# Mutations in a minibinder against a multiubiquitin domain-containing protein

The target is a multiubiquitin domain-containing protein from Bacteroidota.

Target sequence: MSKETNPSMHGTRGTKALQLTIEGKPYEWHEQYISGAQIKHLANISVDAEIYLAVKEPWKDEPISNDEKVNLARPEIEHFYIKQKLKYTVDGKEFDSDRQYIQGSTIRKKGEIPDGYEIFLSIKGPWEDERISDDVWVDLARPGIEHFYGCKPNTNNG

Starting binder sequence: MTEAEVRRRVDELLEEILDNEGDPILRNGYAAELAGLYYSPYRRYFSDSQLFVAKDLIRRYHQ

A model of the two together, with the target as the first chain:
Amino acid sequence: MSKETNPSMHGTRGTKALQLTIEGKPYEWHEQYISGAQIKHLANISVDAEIYLAVKEPWKDEPISNDEKVNLARPEIEHFYIKQKLKYTVDGKEFDSDRQYIQGSTIRKKGEIPDGYEIFLSIKGPWEDERISDDVWVDLARPGIEHFYGCKPNTNNG
Amino acid sequence: MTEAEVRRRVDELLEEILDNEGDPILRNGYAAELAGLYYSPYRRYFSDSQLFVAKDLIRRYHQ
Repeated sequence: MSKETNPSMHGTRGTKALQLTIEGKPYEWHEQYISGAQIKHLANISVDAEIYLAVKEPWKDEPISNDEKVNLARPEIEHFYIKQKLKYTVDGKEFDSDRQYIQGSTIRKKGEIPDGYEIFLSIKGPWEDERISDDVWVDLARPGIEHFYGCKPNTNNG
Repeated sequence: MTEAEVRRRVDELLEEILDNEGDPILRNGYAAELAGLYYSPYRRYFSDSQLFVAKDLIRRYHQ
């Protein structure tokens, strides 16, 4: 727990405190550097969450690991946010993914779809649902929520 | 490398990158190996979905 350096001054503390935002809310920090774990603790976020440091377009926002330290003494206030998890369903049950792409085998495991069953991605009519084999990578970052289901194969044993 | 070996290794690399996006050292290292396969004659062995994901992750994490 960080100790405040000068709480008894004339009610003004701006020049020694460094500022950051987390999920849009303002926070103060009293050291030059803050780690990903400290950011999460400060904002009451699970240590397993992924957080990002916002950067100027066209550069990509930076993921911040728990051990990574960020310099808060830069000229502007640093802004952090939680990476949004992507939702999908399997047989009507909701799941979250912290990855943009998942394989059919992951869908099978999470949805507890039995071996031998086929997996389908629901496609709006009149087009056919898309079969997802275990080795296929699926993009979950498309608009909306991807809905998968398991189905016994339509087999006539030869 | 055979087509099956390439496909298996590409899946492994994609998995490692996606599981380690918050670790630039590991993430970028795996992305570099993936790029090595992608910019070699072995690219012809990638599946369509592997090509799509690999292109995206290489663009993101391999200079």

None of these binders has been made or assayed, and all structures and binding effects are predictions.

## Glycine 22 to serine and phenylalanine 52 to valine

In the binder, loop residue Gly22 grazes target Pro63 and Ser65, and Phe52 in helix 4 packs against target Tyr101. Mutating them to serine and valine is predicted to be deleterious. No reliable binding arrangement emerges, so neither mutation can be singled out.

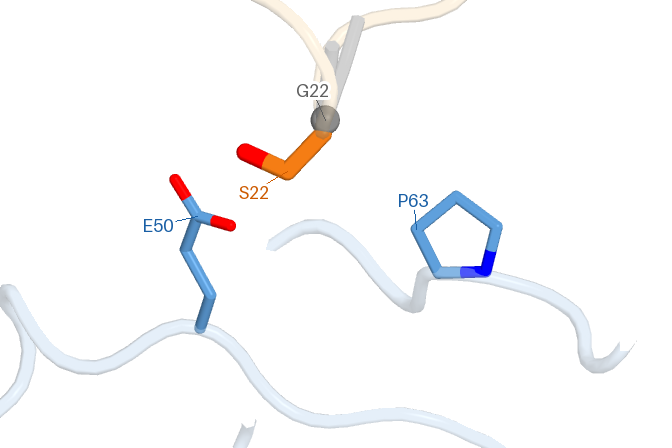
Glycine 22 to serine near target Glu50 and Pro63, with the old side chain gray, the new one orange and target residues blue. Each close-up shows one of several predicted models, with close polar atoms joined by dashes; the text follows the consensus of the predictions, so the two can differ.

## Phenylalanine 52 to glutamine and aspartate 56 to tryptophan

Both positions meet target Tyr101, Phe52 by packing and Asp56 through a hydrogen bond. With glutamine and tryptophan in their places, the design is a poorer predicted binder. Its placement is uncertain, but tryptophan probably cannot replace the small carboxylate as a hydrogen-bond partner.

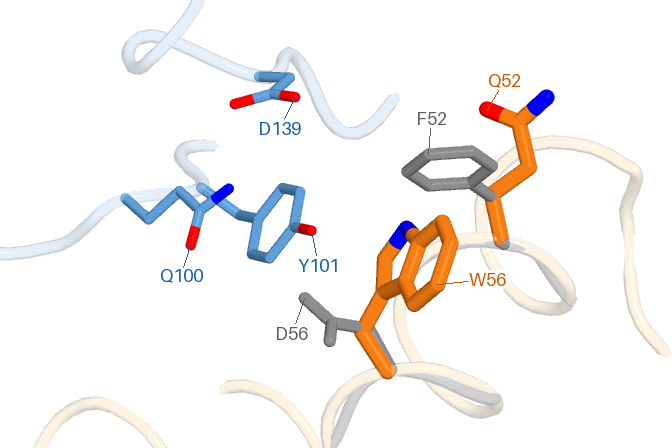
Phenylalanine 52 to glutamine and aspartate 56 to tryptophan, overlaid near target Gln100, Tyr101 and Asp139.

## Arginine 27 to serine and serine 49 to tryptophan

Arg27 in helix 2 brushes target Pro63, while Ser49 in helix 4 rests against target Trp137 and hydrogen bonds to its backbone. Substituting serine and tryptophan, respectively, is predicted to be deleterious. The complex is poorly defined; a bulky indole may not fit where a small hydroxyl approaches the target backbone.

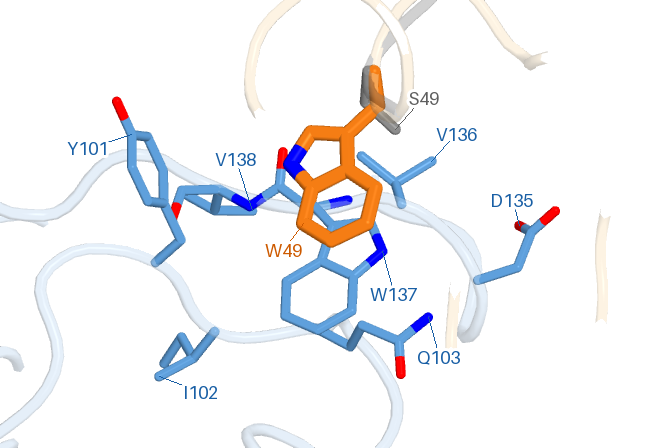
Serine 49 to tryptophan, overlaid near target Asp135, Val136 and Trp137.

## Leucine 14 to tyrosine and valine 53 to alanine

Leu14 in helix 1 contacts target Trp137, and Val53 in helix 4 contacts both Trp137 and Tyr101. Tyrosine at 14 with alanine at 53 gives a poorer predicted binder. No dependable complex is modelled, though alanine plausibly leaves a gap between the two target rings.

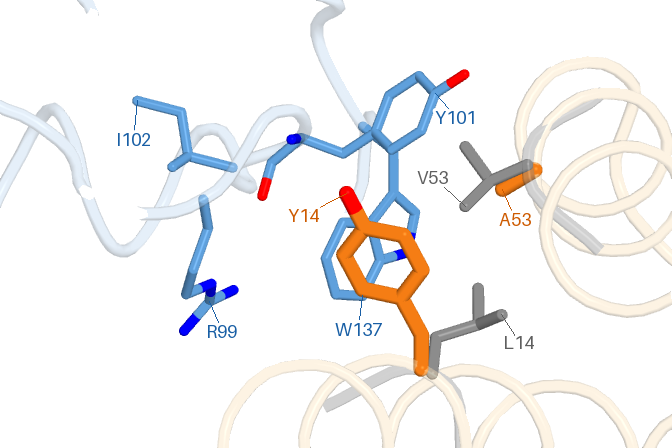
Leucine 14 to tyrosine and valine 53 to alanine, overlaid near target Tyr101 and Trp137.

## Leucine 14 to phenylalanine and aspartate 19 to lysine

Here phenylalanine replaces Leu14 beside target Trp137, and lysine replaces Asp19, a helix 1 residue that forms a salt bridge with target Arg99. The pair is predicted to be deleterious. The binder's position is unresolved, but the charge reversal would be expected to turn attraction to Arg99 into repulsion.

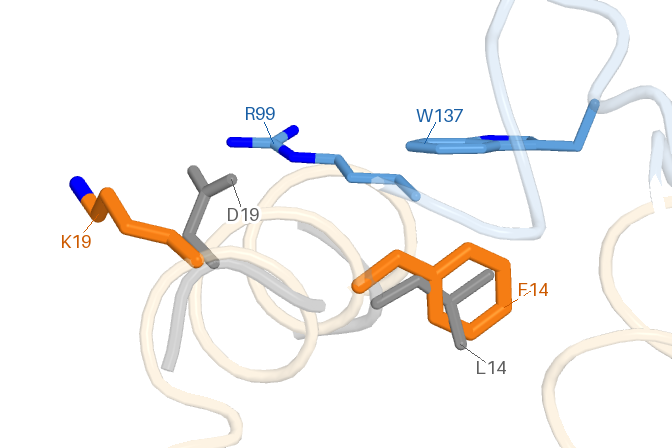
Leucine 14 to phenylalanine and aspartate 19 to lysine, with target Arg99 and Trp137.

## Aspartate 11 to asparagine and leucine 18 to glutamine

In helix 1, Asp11 hydrogen bonds to target Gln103 and Trp137, and Leu18 lies against target Arg99, Tyr101 and Trp137. Changing them to asparagine and glutamine is predicted to be strongly beneficial, and this design becomes the parent sequence.

Asn11 gives up Gln103 but both hydrogen bonds to and packs against Trp137. Gln18 leaves Trp137, keeps its other contacts and adds hydrogen bonds to the backbone of target Gln100 and Tyr101. Elsewhere, binder Glu15 gains packing against Arg99, and a close like-charge approach between binder Arg60 and target Lys60 disappears. The backbone bonds, which leucine's side chain cannot make, are a plausible source of the gain, although the two mutations are not tested separately.

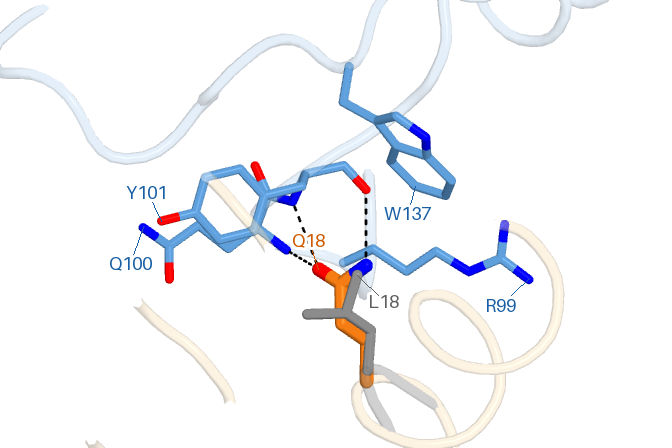
Leucine 18 to glutamine, overlaid near target Arg99, Gln100, Tyr101 and Trp137.

## Asparagine 11 to serine and leucine 57 to tyrosine

Asn11 holds target Trp137 by packing and a hydrogen bond, whereas Leu57 in helix 4 only skims target Tyr101. With serine at 11 and tyrosine at 57, the design is a much poorer predicted binder. It has no trustworthy placement. Serine may be too short to reach Trp137, or tyrosine may crowd the interface.

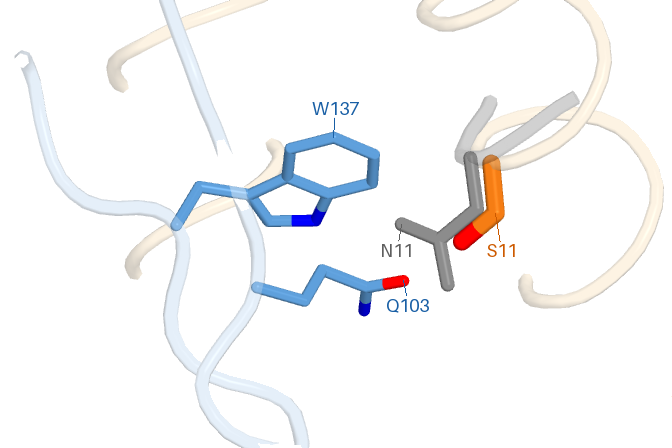
Asparagine 11 to serine, with target Gln103 and Trp137.

## Aspartate 19 to tyrosine

This design changes only Asp19, a salt-bridge partner of target Arg99, to tyrosine. The mutation is predicted to be strongly deleterious. Tyr19 packs against Arg99 but cannot pair with its charge. Together with the earlier lysine design, this suggests that position 19 needs an acid.

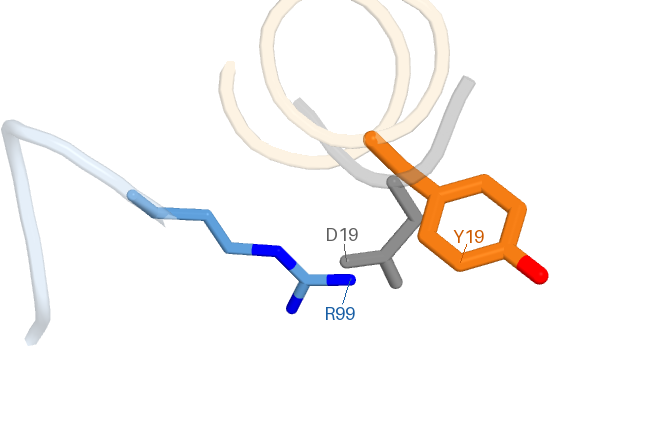
Aspartate 19 to tyrosine, with target Arg99.

## Leucine 14 to methionine and glutamine 50 to arginine

Leu14 sits against target Trp137, which Gln50 in helix 4 touches only lightly. Introducing methionine and arginine at these positions yields a much poorer predicted binder. No credible complex results, and the contacts offer no clear explanation.

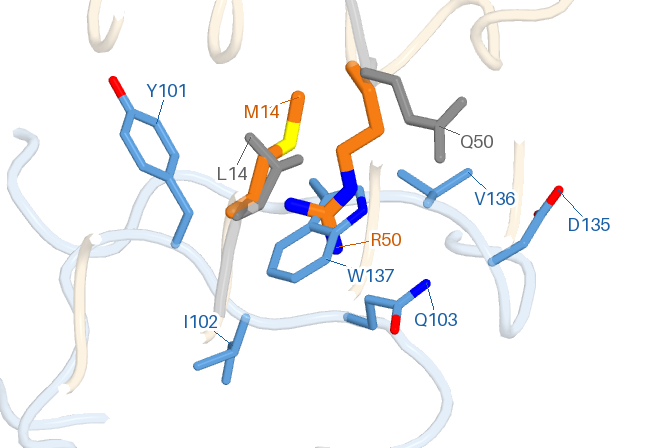
Leucine 14 to methionine and glutamine 50 to arginine, overlaid near target Tyr101, Gln103 and Trp137.

## Asparagine 11 to lysine and leucine 14 to valine

Asn11 and Leu14 both pack against target Trp137, and Asn11 also hydrogen bonds to it. Their replacement by lysine and valine is predicted to be strongly deleterious. Both new residues still touch Trp137, but Lys11 hydrogen bonds to target Gln103 instead, and binder Glu15 loses its salt bridge with target Arg99. The lysine may compete for Glu15, and the smaller valine may cover the indole less well.

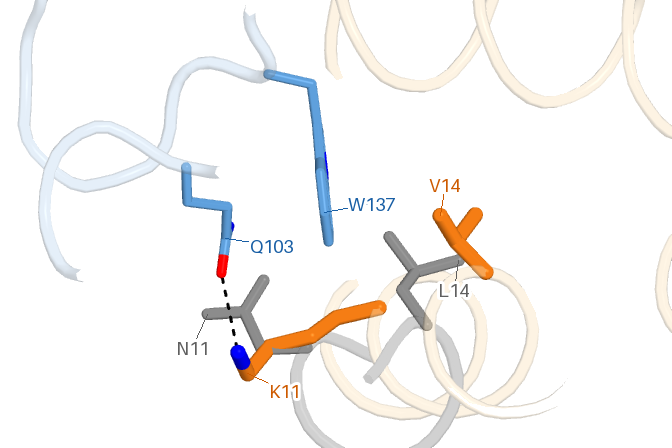
Asparagine 11 to lysine and leucine 14 to valine, with target Gln103 and Trp137.

## Glutamine 18 to leucine and glycine 22 to aspartate

Gln18 lies against target Arg99 and Tyr101 and bonds to the backbone of Gln100 and Tyr101, while Gly22 now grazes target Lys60. Restoring leucine at 18 and placing aspartate at 22 gives a poorer predicted binder. Leu18 regains target Trp137, and Asp22 meets target Tyr52 and Lys60. However, the backbone hydrogen bonds are gone, as is the packing of binder Glu15 against Arg99, and these losses probably outweigh the added contacts.

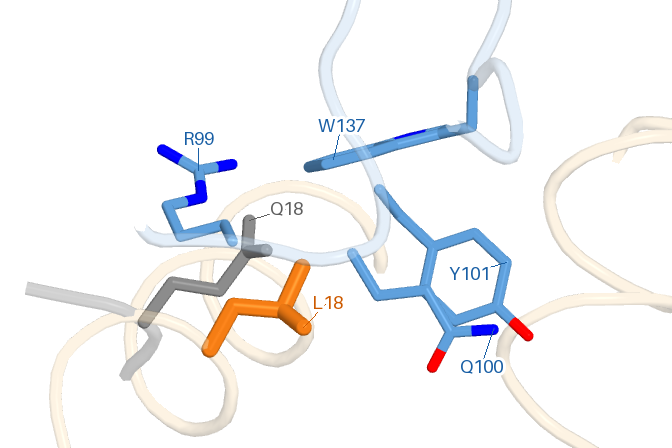
Glutamine 18 to leucine, with target Arg99, Gln100, Tyr101 and Trp137.

## Glutamate 15 to arginine and serine 49 to leucine

Glu15 in helix 1 contacts target Trp137 and Arg99, forming a salt bridge with the latter, and Ser49 bonds to the Trp137 backbone. Arginine at 15 with leucine at 49 is predicted to be strongly deleterious. The binding geometry is undetermined, but arginine would face a like charge, and leucine lacks serine's hydroxyl.

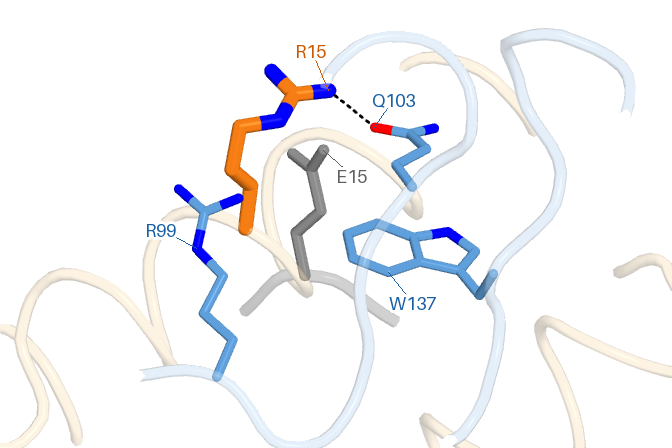
Glutamate 15 to arginine, with target Arg99, Gln103 and Trp137.

## Glutamine 18 to methionine and aspartate 56 to tyrosine

Gln18 hydrogen bonds to the backbone of target Gln100 and Tyr101, and Asp56 also bonds to Tyr101. The design carrying methionine and tyrosine instead is a much poorer predicted binder. It settles into no reliable arrangement, perhaps because both polar attachments around Tyr101 are disturbed at once.

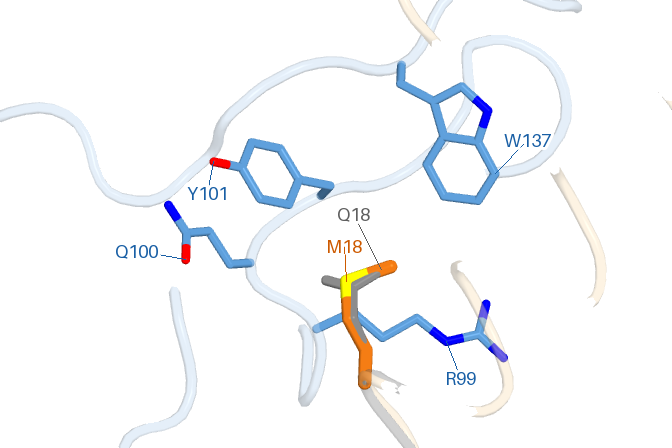
Glutamine 18 to methionine, overlaid near target Arg99, Gln100, Tyr101 and Trp137.

## Leucine 14 to phenylalanine and phenylalanine 52 to alanine

Leu14, against target Trp137, becomes phenylalanine, while Phe52, against target Tyr101, becomes alanine. The combination is predicted to be beneficial, and both mutations enter the parent sequence.

Phe14 packs against Trp137, Ala52 makes no persistent target contact, and binder Gly22 gains a backbone-to-backbone hydrogen bond with target Asp61. A ring at 14 may suit the indole, or removing the ring at 52 may let the binder settle differently. Neither effect is isolated. The earlier result with Phe14 may reflect the accompanying Lys19 or the different parent sequence.

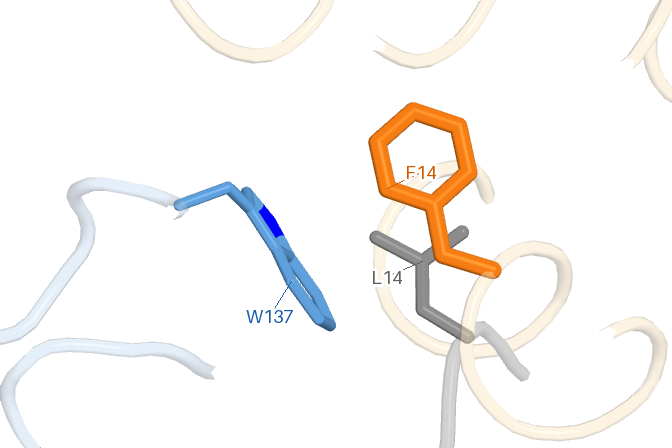
Leucine 14 to phenylalanine, with target Trp137.

## Glutamate 15 to serine and isoleucine 25 to alanine

Glu15 packs and pairs with target Arg99, and Ile25 in helix 2 rests on target Pro58. Shortening them to serine and alanine is predicted to be deleterious. Ser15 makes only a hydrogen bond to Arg99, and Ala25 has no lasting target contact. Binder Gly22, Asp23 and Pro24 also lose their contacts with target Asp61, Lys60 and Glu57, respectively. Both the missing salt bridge and the loosened loop region could contribute.

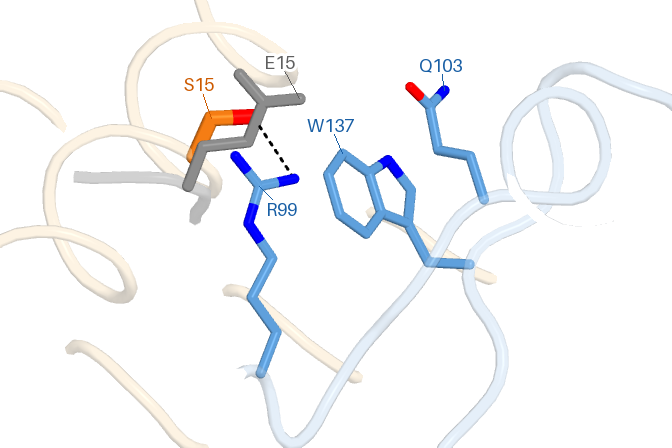
Glutamate 15 to serine, with target Arg99, Gln103 and Trp137.

## Glutamine 18 to isoleucine and arginine 60 to tyrosine

Gln18 bonds to the backbone of target Gln100 and Tyr101, and binder Arg60 in helix 4 also hydrogen bonds to Gln100. Isoleucine at 18 with tyrosine at 60 makes a much poorer predicted binder. Although the complex is uncertain, isoleucine, like leucine and methionine, lacks the amide that appears to anchor position 18.

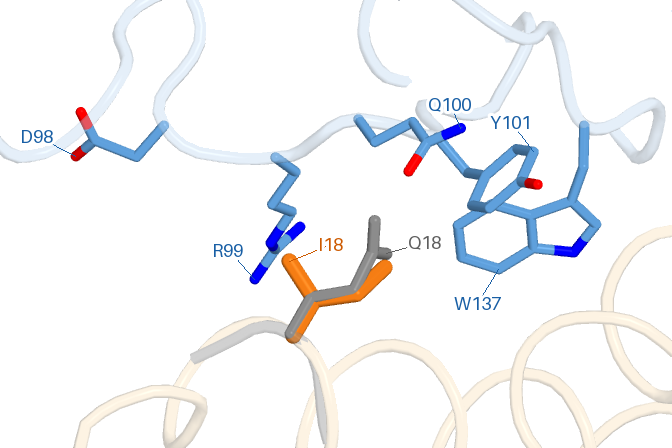
Glutamine 18 to isoleucine, overlaid near target Arg99, Gln100, Tyr101 and Trp137.

## Glycine 22 to histidine

Gly22, which contacts target Asp61 through a backbone-to-backbone hydrogen bond, is changed to histidine. This single mutation is predicted to be beneficial and is retained. His22 keeps the Asp61 bond, packs against target Tyr52 and Tyr81, and hydrogen bonds to Tyr81. Its polar ring probably suits these tyrosines by supplying both a flat surface and a bonding partner. The earlier serine and aspartate lack a ring, though each came with a second mutation.

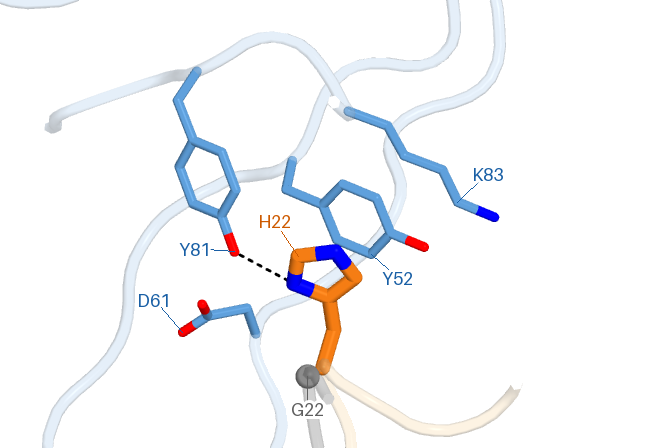
Glycine 22 to histidine, with target Tyr52, Asp61, Tyr81 and Lys83.

## The final design and what the target favors

The best design carries Asn11, Phe14, Gln18, His22 and Ala52. It is a much better predicted binder than the starting sequence, and its interface is modelled with confidence.

Final binder sequence: MTEAEVRRRVNELFEEIQDNEHDPILRNGYAAELAGLYYSPYRRYFSDSQLAVAKDLIRRYHQ

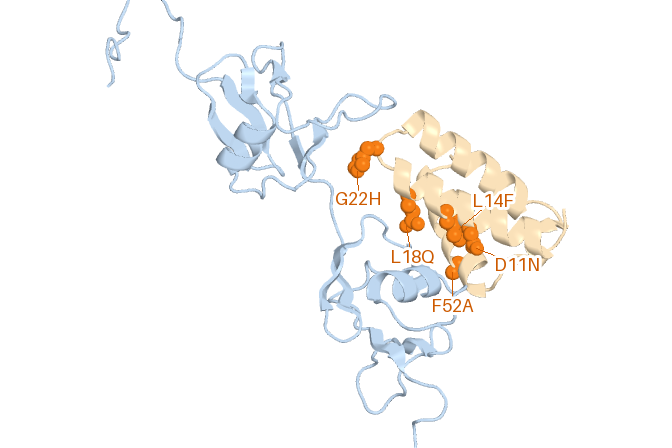
The final complex, with the target pale blue, the binder pale orange and side chains that differ from the start as orange spheres.

The predictions favor a binder that surrounds target Trp137 and Tyr101 with packing and hydrogen bonds. Trp137 is met by an amide at binder position 11, phenylalanine at 14 and a small hydroxyl at 49, while Val53 spans both rings. Glutamine at 18 reaches the backbone of target Gln100 and Tyr101, and binder Asp56 and Arg60 add hydrogen bonds to Tyr101 and Gln100, respectively. Target Arg99 favors acids at binder positions 15 and 19. Histidine at 22 extends the interface to target Tyr52 and Tyr81, while position 52 can be as small as alanine alongside Phe14.

The predictions disfavor losing the acid at 19 and, on the less direct evidence of paired mutations, positive charges at 11, 15 or 19, hydrophobic residues at 18, and bulky side chains at 49 or 56.